# Mutational analysis of a nanobody designed against MraZ

The target was the transcriptional regulator MraZ from Bacteroidota.

Target sequence: MNYLIGTYECKIDVKGRVLIPSSLKKQMSSVLSKGFVLKRAVFQNCLELYPINEWEELIKRVNSLNRFKKKNNDFIRRFTAGVKFIEVDNNNRILIPKDLIEFSHIKRDIVFSSSVNIIEIWDKDKYENAIVDSREDFAKLAEEVMGDDNE

Starting nanobody (VHH), numbered sequentially along the chain: EVQLVESGGGVVQPGGSLRLSCAASGFRLRIFPTYWYRQAAGIERELIASILILGNIYYVDSVKGRFTISRDNSENTMYLQMNSLRAEDTGLYYCARSDDLSEDKLPPPASEIDYWGQGTLVTVSS

The predicted pose of the binder on its target:
């Protein structure tokens, strides 16, 4: 599985269950039954949903860090905080644990946003605010990457 | 289907050794924290040892220095080497998998374990 495409609005129920958008289900059909890992994002108050094969690749990289360095151990502790394996139920829903709902500030309306090979799960209001910041950051980054060095 | 199958239990004299195996199917051991629990007659299952996804290993004090947990990712099998066995080590030994992948907390209580094996009996008798 390579790139995922699209941004989708959904609702979370009172128990923390969310129906996977049908378009993402189609895009992920080959991995859907194998399960996912749900974790906190490092730089944003959103969640990351990894197909299990993508998670295994990420863990290989994290496992290569030098454990004798204190900051690598501190990173690992934060990186793994609240990480859960989850499966899609027979009604094509996932359960988001309460501690992850609290971290992400999810109320009722959520956004599934494709990010290369994983999915980000956001509170809708937080997502809309992040889009404003992301456009500003991207414009600045685009000027730095594609600017004077390529004259 | 997720399955955990323990083997290697038996009857042994005090001071002896046993090696327990836990063959996993339906998932890869290297990406899930896995545990050994034991249950003596009349008590709840107690944690013995754990091996987490990044290789961190924990033992309960009563077995530390005597038991060694290990994992062979190529065989998808977890092991518990038990040395210097005592009568109080008698019980059913279970391997277990948790869907909580966190490395920053203590091993879960038995009520929070997501998958169990059937158990293998270890009897230490003189």

All structures and changes in binding described here were computed, and none was measured.

## 1. Y115F

Y115F, in the binder's CDR3 loop, left predicted affinity about the same, and the starting design remained the incumbent, the best design so far. Binder Tyr115 had only grazed target Glu87, and phenylalanine made no lasting contact, so the hydroxyl appeared to contribute little.

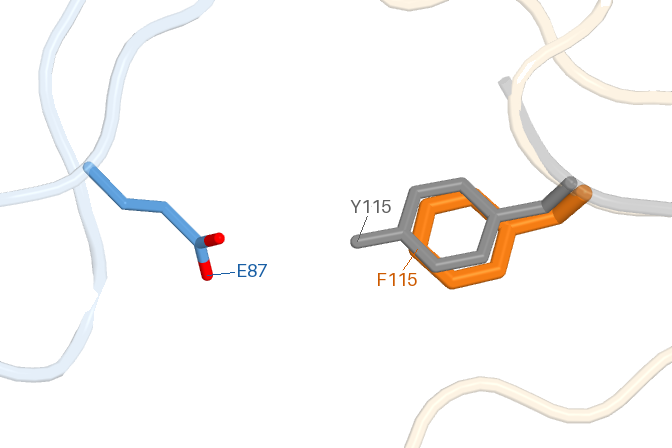
Y115F beside target Glu87, with the old side chain in gray, the new one in orange and target residues in blue. Dashes in these pictures mark polar contacts in a single prediction; the text counts only contacts that most of the models share.

## 2. R30H, S98I, D99N, K105N

The mutant combining R30H in CDR1 with S98I, D99N and K105N in CDR3 ranked level with the incumbent and was not kept. Binder His30 replaced arginine's salt bridge to target Glu56 with a hydrogen bond, and positive charges near target Lys60 and Lys84 were removed. Binder Asn99 held target Phe85 as aspartate had, while position 98 stayed out of contact. Relief of charge repulsion may have offset the lost salt bridge.

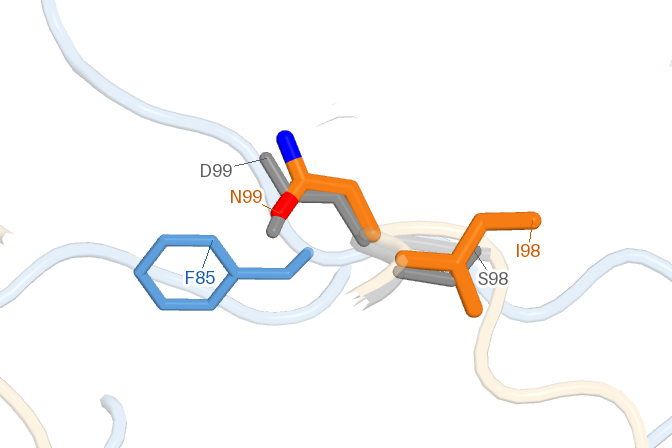
D99N and S98I, shown with target Phe85.

## 3. D104S

D104S in CDR3 had no clear effect on predicted binding and was set aside. Binder Asp104 had rested against target Ala81, whereas the smaller serine found no stable partner, suggesting that this contact was dispensable.

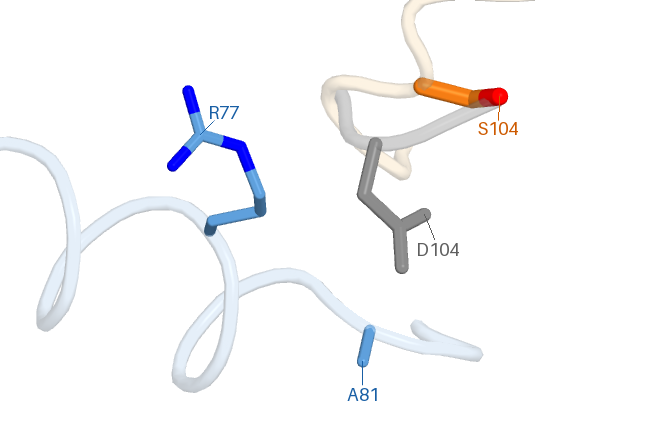
D104S with target Arg77 and Ala81.

## 4. I31R, I53L, E103D, Y115F

Together, I31R, I53L, E103D and Y115F were predicted to diminish binding and were dropped. The mutant nevertheless gained contacts: binder Arg31 in CDR1 formed a salt bridge with target Glu56, Leu53 in CDR2 reached target Trp55, and Asp103 in CDR3 paired with target Arg67. Elsewhere, binder Asp100 lost its salt bridge to target Lys84, and binder Leu54 lost touch with target Val62. The new ion pairs may not have repaid the cost of shedding water, but no single mutation could be blamed.

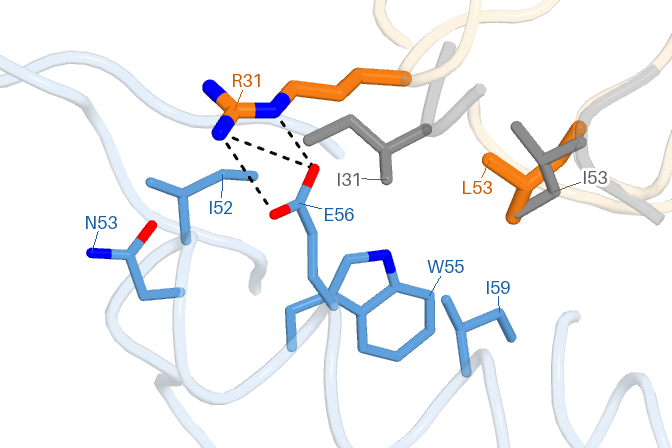
I31R and I53L with target Ile52, Trp55, Glu56 and Ile59.

## 5. I31M, S102R, D104Y, Y115K

With I31M, S102R, D104Y and Y115K, the nanobody was about as likely to bind, by the model, and the incumbent stood. Binder Arg102 lay against target Ala81 and Gly82 but gave up serine's hydrogen bonds to the target backbone, and binder Asp100 released target Lys84. In possible compensation, the large ring of binder Tyr104 packed against target Ile76 and Arg77, and the residue hydrogen-bonded to target Asn73. Binder Met31 traded target Ile52 for Trp55.

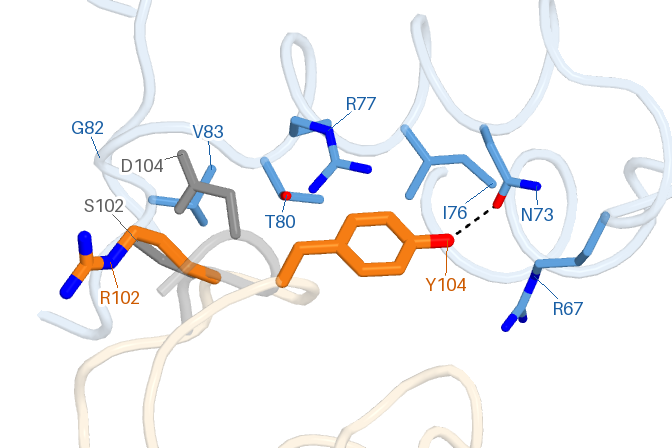
S102R and D104Y with target Asn73, Ile76, Arg77, Thr80 and Gly82.

## 6. L101S

The CDR3 mutant L101S ranked far lower and was rejected. Binder Leu101 had nestled among target Val37, Val83, Lys84 and Phe85, with a main-chain hydrogen bond to Val83. With serine, the nanobody could not be placed reliably on the target. Serine can make the same main-chain bond, so the likely cause was the loss of a nonpolar side chain covering this largely hydrophobic patch.

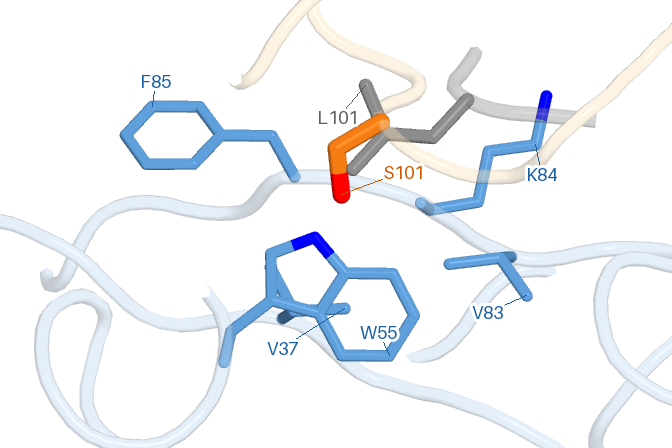
L101S laid onto the incumbent's pose, with target Val37, Trp55, Val83, Lys84 and Phe85.

## 7. I31L

I31L in CDR1 increased predicted affinity, and this mutant became the incumbent. Binder Leu31 touched target Ile52 and Glu56 just as isoleucine had, so the contacts did not explain the gain. Moving the side chain's branch point may have improved its fit against the helix.

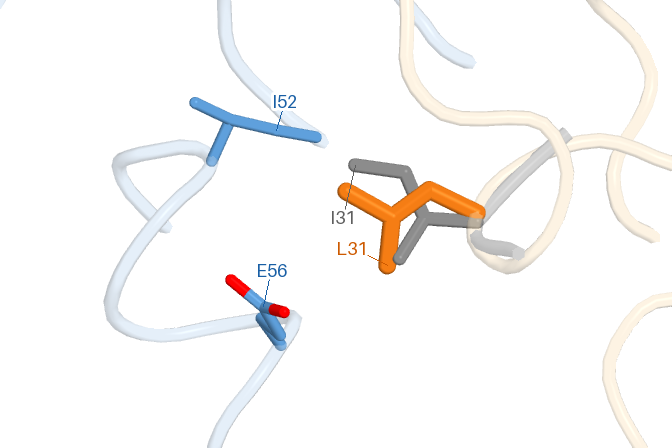
I31L with target Ile52 and Glu56.

## 8. L54Q

L54Q in CDR2 was expected to hurt binding and was not adopted. Binder Leu54 had packed against the target's helical residues Ile59, Asn63 and Ile76, with a backbone hydrogen bond to target Arg67. Glutamine only brushed these residues, and binder Leu101 lost a contact with target Trp55. A polar amide was probably a poor match for this partly hydrophobic surface.

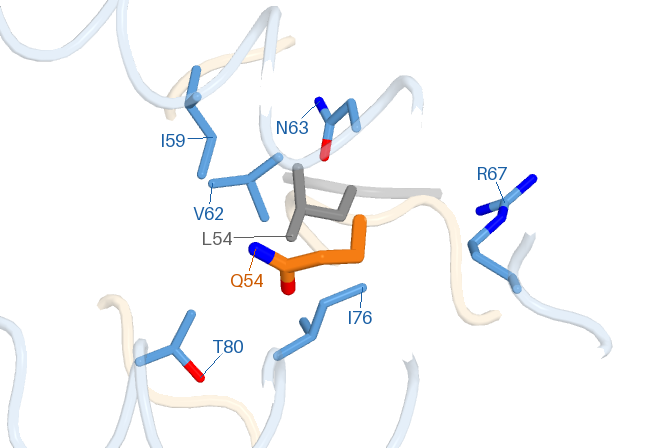
L54Q with target Ile59, Asn63, Arg67, Ile76 and Thr80.

## 9. L54M

The L54M mutant ranked alongside the incumbent, so leucine stayed. Binder Met54 preserved the packing against target Ile59, Asn63 and Ile76 and added Val62, although the bond to target Arg67 disappeared and binder Ile53 left target Ile59. Set against the glutamine result, this suggested that nonpolar character mattered more here than exact shape.

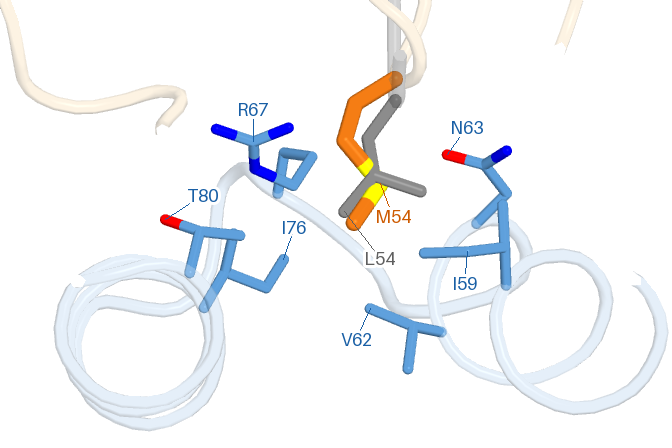
L54M with target Ile59, Val62, Asn63, Arg67 and Ile76.

## 10. R30D, L31I, D99N, A110P

Combining R30D, L31I, D99N and A110P made little difference to predicted affinity, and none was carried forward. Binder Asp30 lacked arginine's salt bridge to target Glu56, binder positions 31 and 99 kept their partners, and Pro110 in CDR3 did not engage the target. Because L31I undid an earlier gain, another mutation in the set may have compensated.

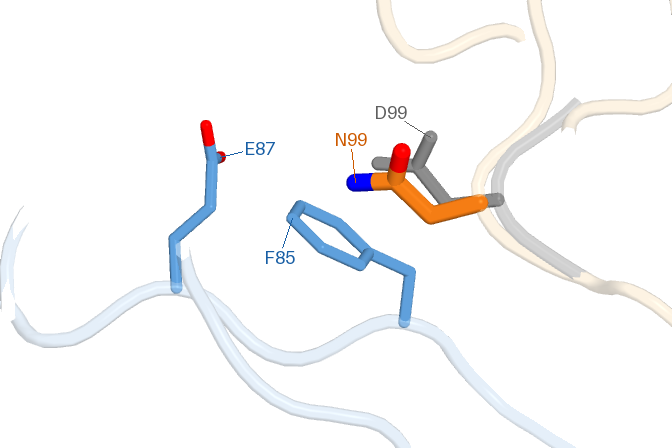
D99N with target Phe85 and Glu87.

## 11. R28K, R30V, L31K, D104E

R28K, R30V, L31K and D104E made the nanobody far less likely to bind, by the model, and were discarded. In the incumbent's CDR1, Arg28 and Arg30 had formed salt bridges with target Glu56, and Leu31 had lain against target Ile52. Binder Asp104 had touched target Arg77. The mutant gave no dependable complex for comparison. Disturbing the salt bridges while putting a charge at a packing position was a plausible cause, but the effects could not be separated.

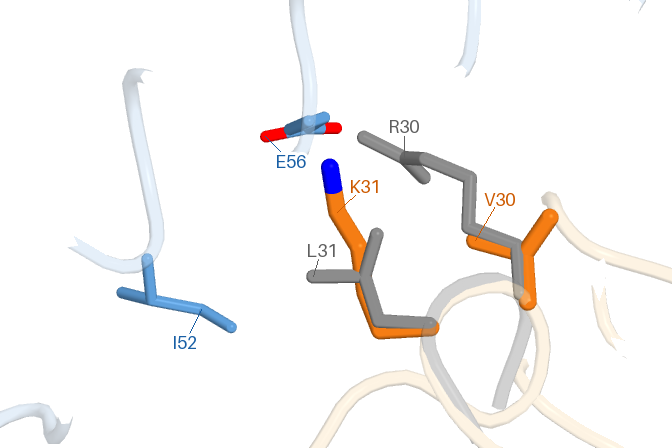
L31K and R30V laid onto the incumbent's pose, with target Ile52 and Glu56.

## 12. D99P, D100E, S102D, Y115L

The CDR3 mutations D99P, D100E, S102D and Y115L were jointly expected neither to help nor to hurt, and the incumbent was retained. Binder Pro99 kept the main-chain hydrogen bond to target Phe85; since proline has no amide hydrogen, it presumably used its carbonyl. Binder Glu100 formed a salt bridge with target Lys84, and binder Asp102 bonded to the backbone of target Gly82. These added polar contacts brought no net predicted gain.

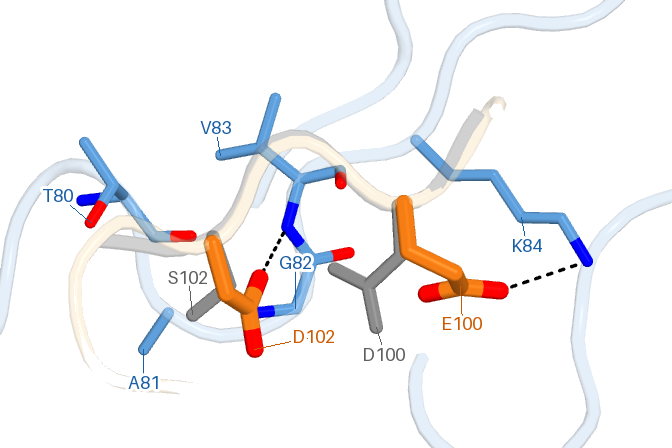
S102D and D100E with target Thr80 through Lys84.

## 13. F32M, L54E, E103D, D104T

With F32M, L54E, E103D and D104T, predicted affinity decreased sharply, and the set was rejected. No trustworthy binding mode emerged. In the incumbent, binder Phe32 had met target Phe85, while binder Glu103 and Asp104 had lain against target Ile76, Thr80 and Arg77. Given the L54Q result, a charge in place of binder Leu54 was a reasonable suspect, though any of the mutations could have contributed.

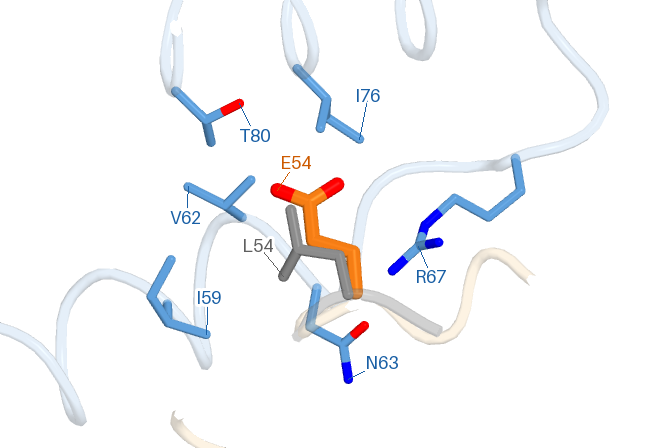
L54E laid onto the incumbent's pose, with target Ile59, Val62, Asn63, Arg67 and Ile76.

## 14. F32Y

F32Y in CDR1 was predicted to diminish binding greatly, so phenylalanine was kept. Binder Phe32 had packed against target Phe85, and adding a hydroxyl was enough to leave the nanobody's placement uncertain. The site may have lacked either room or a hydrogen-bonding partner for a polar group at the ring's tip.

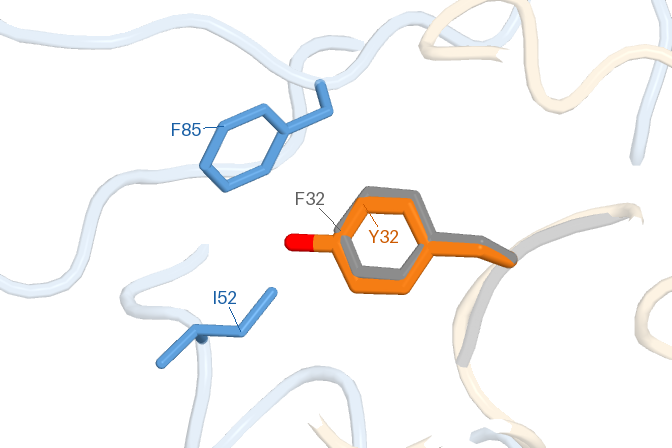
F32Y with target Ile52 and Phe85.

## 15. D99N

On its own, D99N in CDR3 ranked higher and joined I31L in the incumbent. Binder Asn99 retained aspartate's packing and main-chain bond with target Phe85, while binder Leu101 lost contact with target Trp55, so the contacts offered no explanation. Removing a negative charge may have eased burial against the target strand. Mutants 2 and 10 had carried D99N without a net gain, perhaps because other mutations masked it.

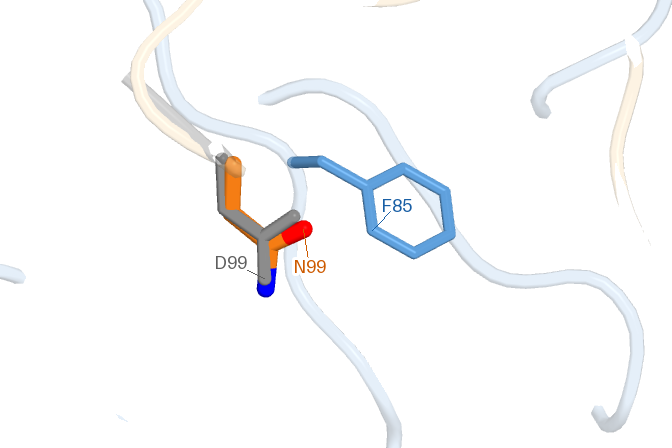
D99N beside target Phe85 and Glu87.

## 16. L31Y

L31Y in CDR1 decreased predicted affinity and was not kept. Binder Tyr31 still touched target Glu56 but exchanged target Ile52 for Ile59, and binder Arg28 lost its salt bridge to Glu56. The ring was probably too bulky for the space that leucine occupied.

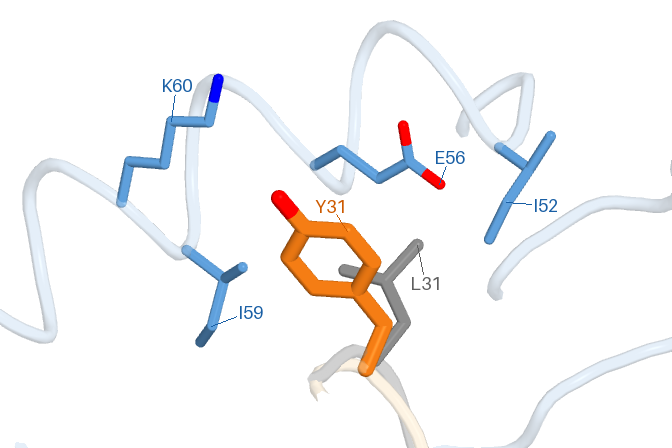
L31Y with target Ile52, Glu56, Ile59 and Lys60.

## 17. R30S, S102G, D104E, P107R

R30S, S102G, D104E and P107R together were predicted to boost binding, and all were adopted. Binder Ser30 gave up the salt bridge to target Glu56 but removed a positive charge near target Lys60, while binder Arg28 still paired with Glu56. In CDR3, Glu104 moved from target Arg77 to Ala81 and hydrogen-bonded to the backbone of target Gly82. Binder Gly102 only skimmed the target, and binder Arg107 made no persistent contact. Glycine's flexibility may have helped the longer glutamate settle, but the gain could be assigned only to the set.

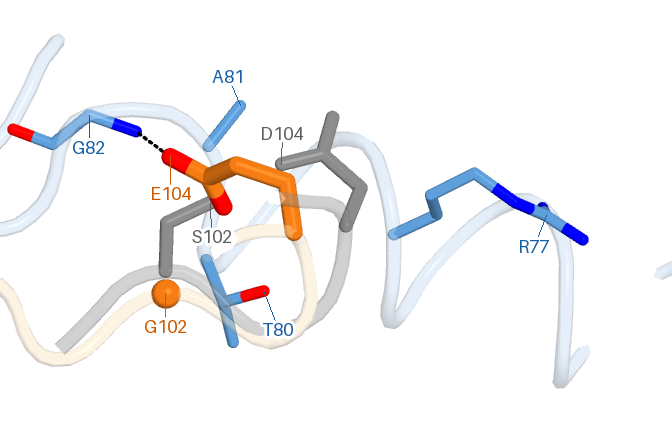
D104E and S102G with target Arg77, Thr80, Ala81 and Gly82.

## The final design

Mutant 17 was the best design overall, carrying R30S, I31L, D99N, S102G, D104E and P107R. It ranked far higher than the starting nanobody, and its interface was predicted with confidence.

Final sequence: EVQLVESGGGVVQPGGSLRLSCAASGFRLSLFPTYWYRQAAGIERELIASILILGNIYYVDSVKGRFTISRDNSENTMYLQMNSLRAEDTGLYYCARSNDLGEEKLRPPASEIDYWGQGTLVTVSS

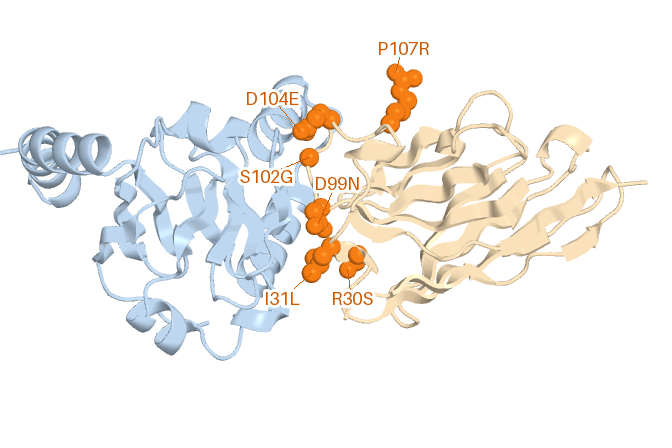
The final complex, with the target in pale blue, the binder in pale orange and side chains that differ from the start as orange spheres.

## What MraZ wants from a binder

The predictions favored well-fitted nonpolar side chains on two target surfaces. On the strands and adjoining loop, binder Leu101 covered target Val37, Val83 and Phe85, and binder Phe32 also met Phe85. On the helices, leucine was preferred at binder position 31 against target Ile52 and Glu56, and leucine or methionine at position 54 against target Ile59 and Asn63.

Around this core, the favored design bonded to the target backbone through a neutral Asn99 at target Phe85 and through Glu104 at target Gly82, although only the asparagine's benefit was shown alone. Binder Arg28 and Asp100 complemented target Glu56 and Lys84, respectively. Binder positions 30, 102, 104 and 115 tolerated varied side chains.

The predictions argued against polar replacements for binder Leu54 and Leu101, and against tyrosine at position 31 or 32. Extra salt bridges were no guarantee of better predicted binding, so preserving the hydrophobic fit appeared to come first.